# Mutating a nanobody against a protein adenylyltransferase

Target, a protein adenylyltransferase: MITLQEIINTIRKLKDEIKKKYKVTSIGVFGSYIRAEQKEDSDIDILVDFADGADLIDLIELENFLIERLNFKVDVVPKRALREEFKDAILREVAYI

Starting nanobody, numbered sequentially along the chain: QVQLQESGGGLVQPGGSLRLSCAASGYSLRVFIMNWVRQAPGEGREWVSGIFRNSGNKYYADSVKGRFTIARDNVKNTLYLLMDSLKSDDTAVYYCAREVYDPPADEFREYWGQGTQVTVSS

Computed backbone of the complex, before any changes:
Amino acid sequence: MITLQEIINTIRKLKDEIKKKYKVTSIGVFGSYIRAEQKEDSDIDILVDFADGADLIDLIELENFLIERLNFKVDVVPKRALREEFKDAILREVAYI
Amino acid sequence: QVQLQESGGGLVQPGGSLRLSCAASGYSLRVFIMNWVRQAPGEGREWVSGIFRNSGNKYYADSVKGRFTIARDNVKNTLYLLMDSLKSDDTAVYYCAREVYDPPADEFREYWGQGTQVTVSS
């Protein structure tokens, strides 16, 4: 099972490439890995803020890129998909990279 | 176009339980988040609970935490809300909502159902 610190370290090393290639302005980890509730089959939850002009292809390609580099299931969630009330709960726990 | 239909509402006594369902139909390539939102008479809408479609991570409003359970069945494309220990304050119309990417429109959108009435009589 991958650790939270390994996830963060891996993404930190890739951050410049992620931002350039997939139009990312910020990236963080949230969900079960932050809460230490992850199971062996848990997805790694990644919150991403995308620059204007980003589309579904950018999201899918980023998700596949992270799955390949982390060798684990990854669920990329765009920040703009969060409702205001839901956003507060997520933003309180997110670890930005 | 995604269409959402809630069901399972009704009249129940305080302390009772209900199970709400929200079935989705239509076409959507990527659903990110599925939510329950409620609106009591004369009040604004209040977010109740949300679940991430893929990961299954769940979030609850403080007012329902410990009493309500959100769940989804991705095979049936159905969202659930299991409500226990119901109080008169839970009386409202309950809506499901989805945060999606809509390929025909090439944008992020939020789709809403028509709502189901829950009444907890005191």
């Amino acid at each position: 099972m991958i650790t939270l610190q390994e996830i963060i370290n891996t993404i930190r090393k890739l951050k410049d490439e992620i931002k350039k290639k997939y139009k990312v302005t910020s990236i963080g980890v949230f969900g079960s890995y932050i809460r230490a509730e992850q199971k062996e089959d848990s997805d790694i939850d990644i919150l991403v803020d995308f620059a204007d002009g980003a589309d579904l292809i950018d999201l899918i390609e980023l998700e596949n890129f992270l799955i390949e580099r982390l060798n684990f299931k990854v669920d990329v969630v765009p920040k703009r998909a969060l409702r205001e009330e839901f956003k507060d709960a997520i933003l309180r726990e997110v670890a930005y990279i | 176009q995604v269409q959402l239909q809630e069901s399972g509402g009704g009249l129940v006594q305080p302390g009772g339980s209900l199970r709400l369902s929200c079935a989705a139909s239509g076409y959507s390539l990527r659903v990110f988040i599925m939510n329950w939102v409620r609106q009591a008479p004369g009040e604004g809408r209040e977010w109740v609970s949300g679940i991430f479609r893929n990961s299954g991570n769940k979030y609850y409003a403080d007012s329902v935490k410990g009493r309500f359970t959100i769940a989804r069945d991705n095979v049936k494309n159905t969202l659930y809300l299991l409500m226990d220990s119901l109080k008169s304050d839970d009386t409202a119309v309950y809506y499901c909502a989805r945060e999606v990417y809509d390929p025909p429109a090439d944008e992020f959108r939020e789709y809403w159902g028509q709502g189901t009435q829950v009444t907890v009589s005191s």

Every structure and binding verdict here is predicted, not measured.

1. Is the binder mutation pair R30H/Y59F affinity-enhancing, affinity-reducing or neutral? Binder R30 forms salt bridges with target E63 and D75, while Y59 hydrogen-bonds to target R35 and E93. The prediction is affinity-reducing. No reliable pose emerges, perhaps because histidine is mostly uncharged and phenylalanine lacks tyrosine's hydroxyl.

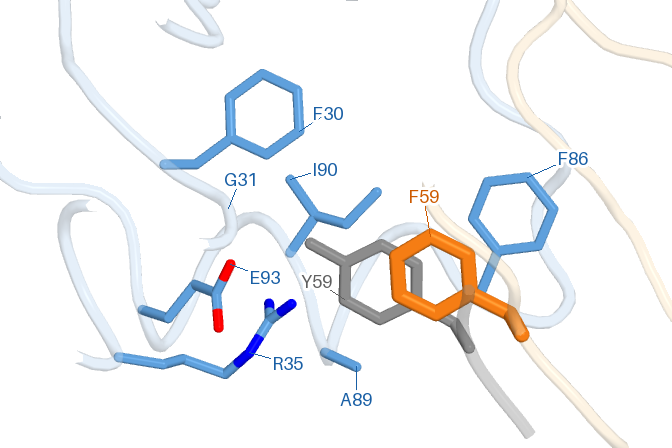
Y59F near target R35, F86 and E93, with the old side chain gray, the new one orange and target residues blue. In every panel, a dashed line is a polar contact in that particular model; the text follows the consensus of the predictions, so the two can differ.

2. Would you expect R30K/G50R/Y59D/F108M to help engagement? Besides R30 and Y59, this replaces G50, which grazes target F86, and F108, which rests on target P78 and R80. No, it should hinder engagement severely. The pose is uncertain, but new charges beside the hydrophobic target F86 could be costly.

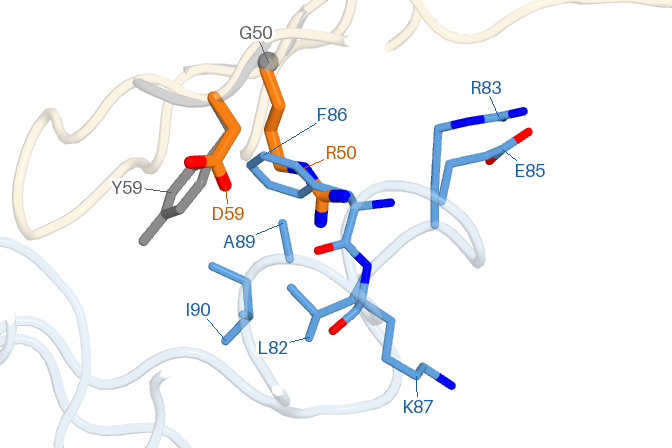
Y59D and G50R, laid onto the earlier pose, near target F86 and I90.

3. With I33A/N54K, would the binder hold on more firmly? I33 touches target L82 and F86, and N54 hydrogen-bonds to target D75. Yes, more firmly in the prediction, making this the running best. A33 keeps target F86, while K54 forms a salt bridge with target E63 and hydrogen-bonds to the target's V74 backbone. Lysine's reach and charge plausibly suit this acidic patch, though neither mutation is tested alone.

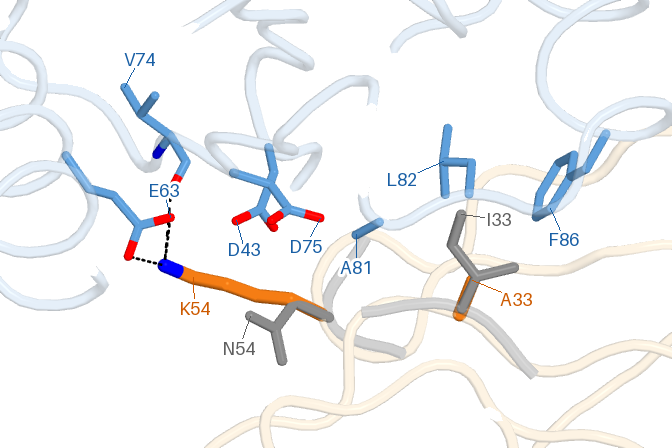
N54K and I33A near target E63, V74, D75 and F86.

4. Which is predicted to bind more strongly, F32R/F52R or the running best? Binder F32 lies against target L59, P78 and A81, and F52 against target F30, V77, L82, F86 and I90. The running best is predicted to win by far. The candidate has no dependable pose, probably because burying charge in these greasy patches is expensive.

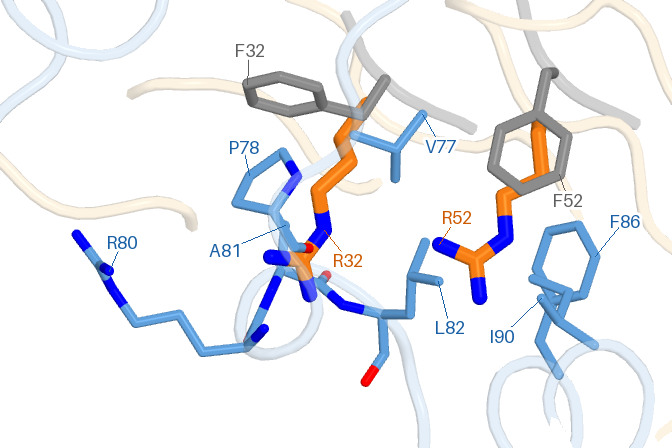
F52R and F32R, laid onto the earlier pose, near target V77, P78 and F86.

5. Does binding get better or worse with F52I/F108Y? F52 occupies the hydrophobic patch around target F86, and F108 covers target P78, R80 and A81. Better, the prediction says, and both mutations carry forward. I52 touches target F30 and F86, Y108 keeps the old ring's partners, and binder N57 gains a hydrogen bond to the target's S32 backbone. A smaller residue at 52 may let its loop settle differently.

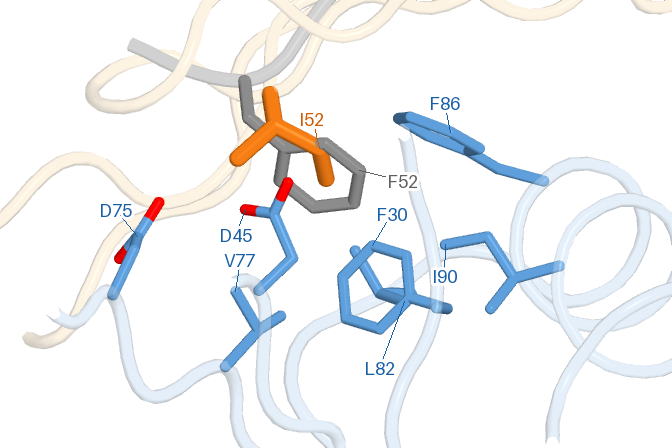
F52I near target F30, V77 and F86.

6. How would you categorise the effect of K54Q/S55N on affinity? K54 pairs with target E63, while S55 hydrogen-bonds to target D45 and, through its backbone, target D75. It is computed to be sharply affinity-reducing. N55 still bonds to both aspartates, but Q54 makes no lasting contact, so the missing salt bridge is a reasonable suspect.

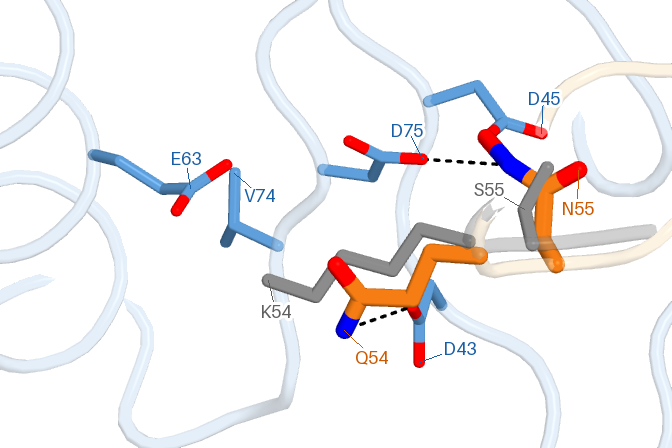
S55N and K54Q near target D45, E63 and D75.

7. Should I52D/S55N help the binder engage? I52 leans on target F30 and F86, and S55 sits among target D43, D45 and D75. No, it is expected to hinder engagement greatly. No convincing pose appears; aspartate probably suits neither the aromatic rings nor the nearby acids.

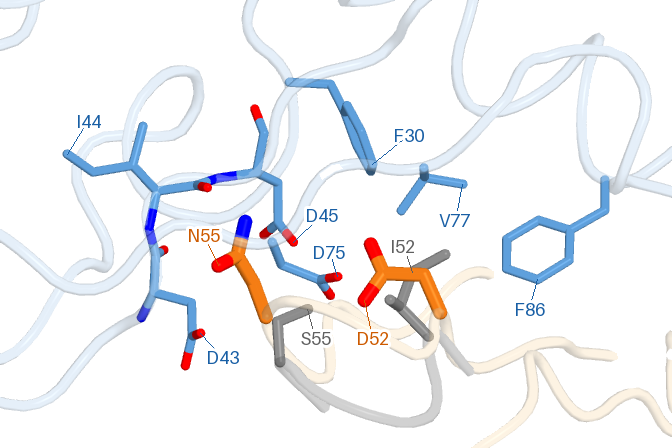
I52D and S55N, laid onto the earlier pose, near target F30, D45 and D75.

8. Would R30Y/N35I/G50M/N57Q give a firmer hold? Binder R30, N35 and G50 meet target E63, R83 and F86 respectively, the last only faintly, and N57 hydrogen-bonds to target S32, R35 and D45. No, the modelled hold is less firm. I35 and M50 both contact target F86, but binder A33 and I52 lose it, suggesting competition for space. Y30 and Q57 also give up the links to target E63 and D45.

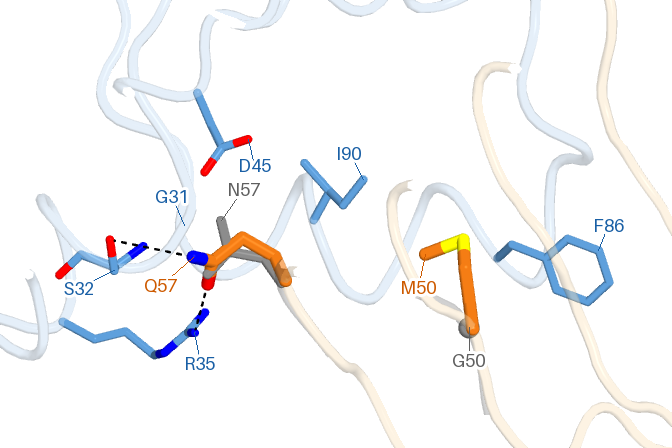
N57Q and G50M near target S32, R35 and F86.

9. How does N57T/Y101W rank against the running best? N57 bonds to target S32, R35 and D45, while Y101 touches only target L56. The candidate is predicted to bind more strongly and becomes the running best. T57 retains just the bond to target D45, but W101 spreads across target F50, L56, L59, P78, R80 and A81. The larger ring may help by burying more surface.

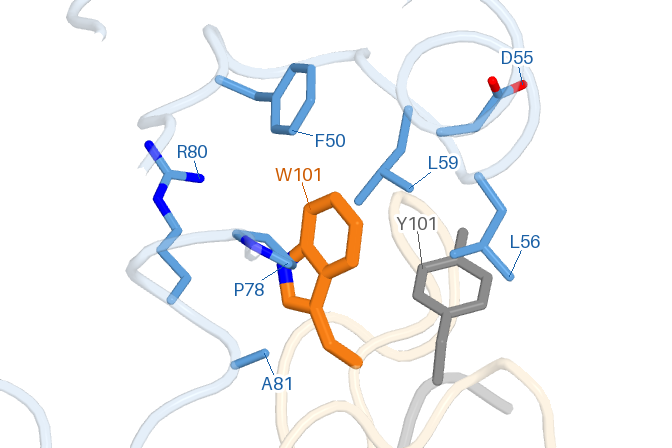
Y101W near target F50, L56, L59 and P78.

10. Is binding better or worse with K54R/T57Y/E99Y/P104L? K54 and E99 form salt bridges with target E63 and R83, T57 bonds to target D45, and P104 skims target A54 and D55. Much worse, by prediction. R54 bridges target E63 and D75, and Y57 bonds to target R35 and E37, while L104 finds no stable partner. Losing the bond from 57 to target D45 and the charge at 99 may outweigh the gains.

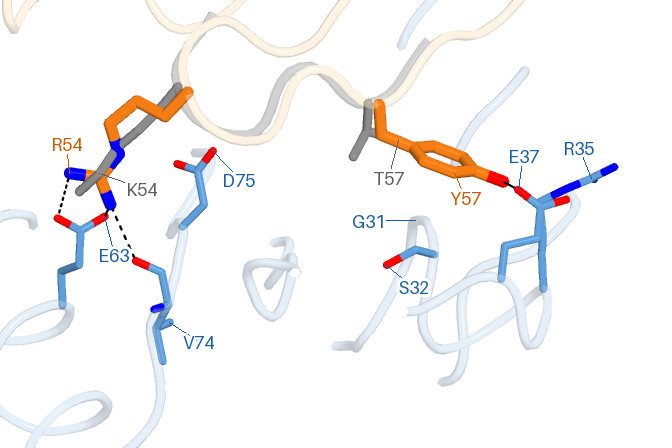
T57Y and K54R near target R35, E37, E63 and D75.

11. Does E99N/P103Y enhance affinity, reduce it or leave it alone? E99 pairs with target R83, and P103 rests on target A54 and D55. It reduces predicted affinity. N99 only brushes the target, Y103 touches target D55, and binder W101 loses target L56 and R80. The lost salt bridge and a shifted CDR3 loop could both contribute.

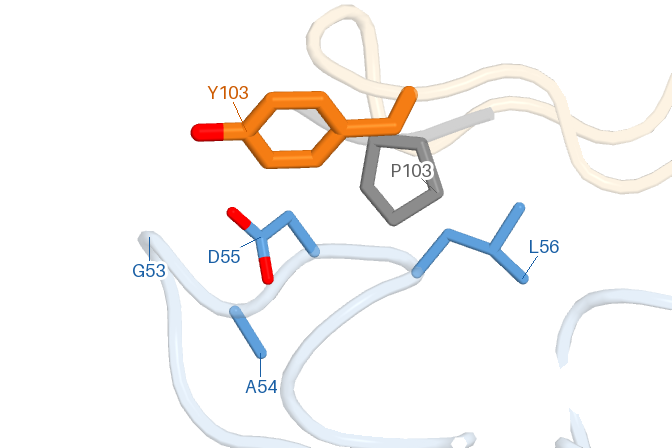
P103Y near target A54, D55 and L56.

12. Would you expect F32I/I52H to aid engagement? Binder F32 covers target L56, L59, P78 and A81, and I52 meets target F30, V77 and F86. No, it should be a major hindrance. The candidate cannot be placed reliably; perhaps isoleucine covers too little at 32, or histidine is too polar at 52.

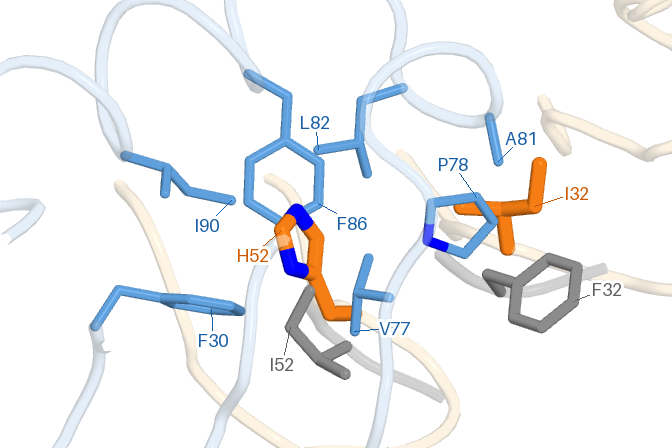
I52H and F32I, laid onto the earlier pose, near target F30, P78 and F86.

13. Would the binder grip more firmly with S28G/I52L/E99N/P103Y? S28 has no regular partner, I52 touches target F30, V77 and F86, E99 pairs with target R83, and P103 meets target A54 and D55. Yes, the computed grip is firmer, and all four mutations carry forward. L52 keeps the same partners, N99 hydrogen-bonds to the target's A81 backbone, and Y103 reaches target L56. Binder R30, K54 and S55 also gain polar contacts. Since E99N/P103Y alone fares worse, S28G, I52L or both seem to tip the balance, possibly by adjusting the loops.

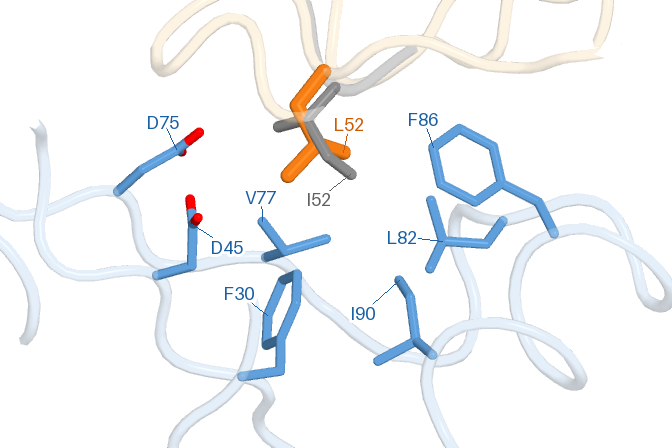
I52L near target F30, V77 and F86.

14. Which is expected to be the stronger binder, A33M/K54L or the running best? A33 touches target F86, and K54 engages target E63, V74 and D75. The running best, by a wide predicted margin. M33 adds target L82, but L54 merely rests against target D75, again suggesting that this patch favors a positive charge.

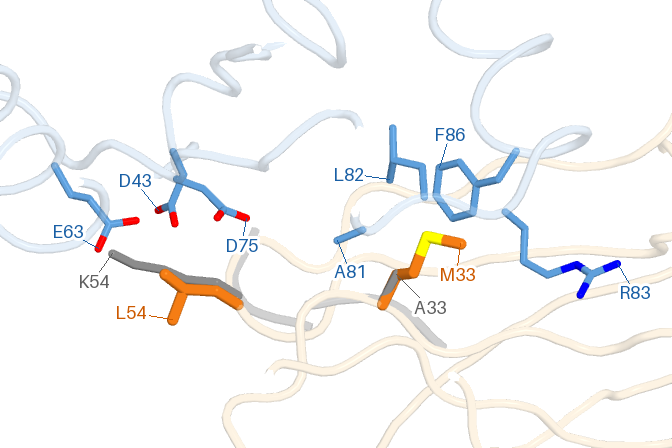
K54L and A33M near target E63, D75, L82 and F86.

15. Does R30Y/W101Y make binding worse or better? Binder R30 pairs with target E63, and W101 now touches only target L56. Neither, according to the prediction, so the running best stays. Y30 lies on target L56 and I60, and Y101 keeps target L56. New packing may offset the lost salt bridge.

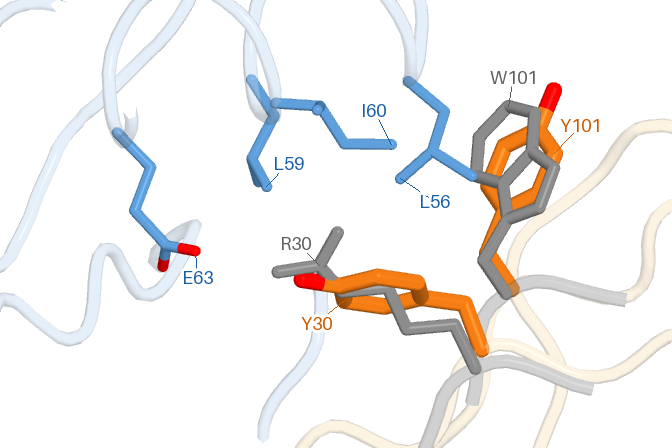
R30Y and W101Y near target L56, I60 and E63.

16. Is F32Y/S55G/Y59R/E110R affinity-enhancing, affinity-reducing or neutral? Binder F32 sits on target L59, P78 and A81, S55 bonds to target D45 and D75, Y59 to target R35 and E93, and E110 pairs with target R83. Strongly affinity-reducing, as modelled. There is no trustworthy pose, but removing two bonding hydroxyls and placing arginine opposite target R83 are plausible causes.

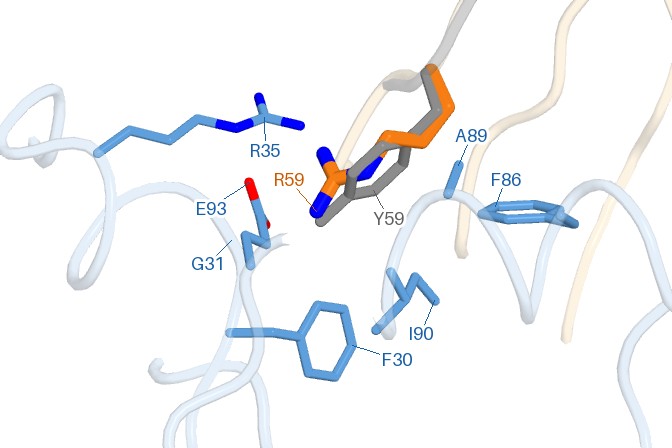
Y59R, laid onto the earlier pose, near target R35, F86 and E93.

17. Should N35G/Y108L help the binder engage? Binder N35 leans on target R83, and Y108 on target P78, R80 and A81. No, engagement is expected to suffer badly. The pose is unresolved, though both smaller residues could leave gaps.

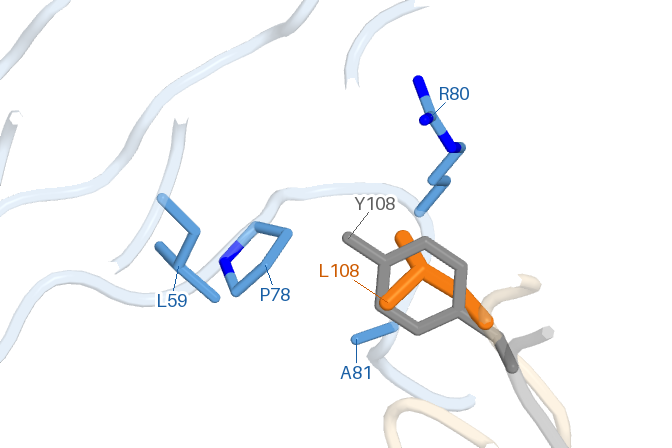
Y108L near target P78, R80 and A81.

18. Would T57V/Y108D tighten the hold? T57 hydrogen-bonds to target D45, and Y108 covers target P78, R80 and A81. No, the predicted hold is far looser. V57 touches target G31 but has no hydroxyl to offer, and D108 makes no sustained contact. Either the lost bond or the lost ring could be responsible.

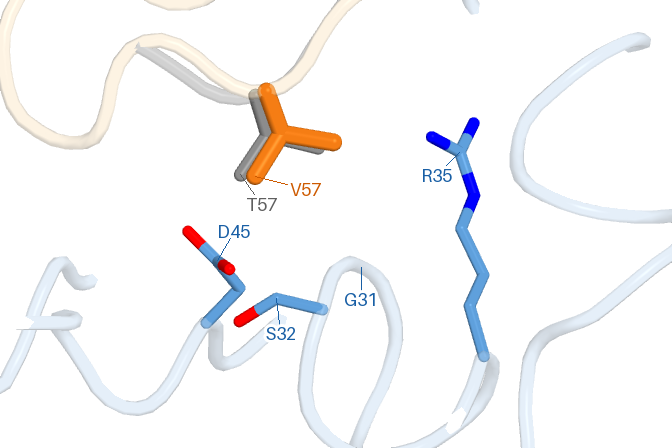
T57V near target G31 and D45.

19. Where does L52W/S55A rank beside the running best? L52 nestles against target F30, V77 and F86, and S55 bonds to target D45 and D75. The running best is predicted to bind far more strongly. No credible pose emerges; tryptophan may be too bulky, and alanine lacks serine's hydroxyl.

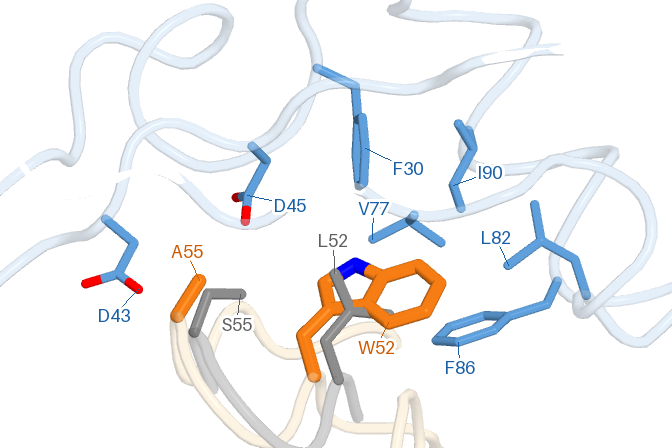
L52W and S55A, laid onto the earlier pose, near target F30, D45 and F86.

The best design overall is candidate 13, which carries S28G/I33A/F52L/N54K/N57T/E99N/Y101W/P103Y/F108Y and is predicted to bind far better than the start.

Its sequence: QVQLQESGGGLVQPGGSLRLSCAASGYGLRVFAMNWVRQAPGEGREWVSGILRKSGTKYYADSVKGRFTIARDNVKNTLYLLMDSLKSDDTAVYYCARNVWDYPADEYREYWGQGTQVTVSS

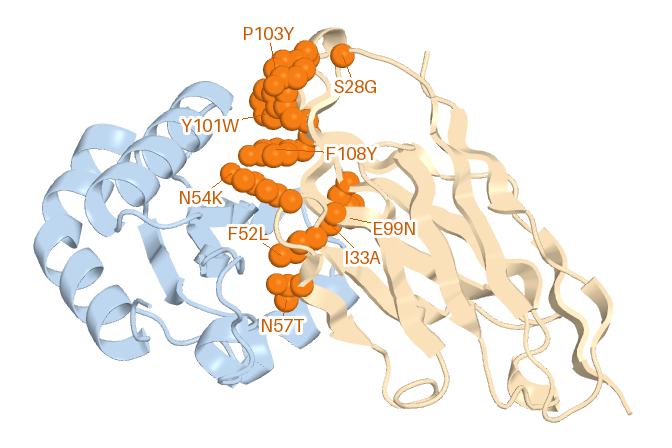
The final complex, with the target pale blue, the binder pale orange and side chains that differ from the start as orange spheres.

So what does this target want? The predictions favor hydrophobic packing bordered by matched polar groups. The patch around target F86 suits leucine or isoleucine at binder 52, alongside A33, W47 and Y59, whose hydroxyl can reach target R35 and E93. The surface formed by target L56, L59, P78 and A81 favors aromatic rings at binder 32, 101 and 108.

The target's acidic D45, E63 and D75 favor lysine at binder 54 and small hydroxyl side chains at 55 and 57, while target R83 pairs with binder E110. The predictions argue against charged or oversized residues at 52, larger residues at 50, and removing the rings at 32, 59 or 108. Because every candidate combines mutations, each of these single-position preferences remains an inference.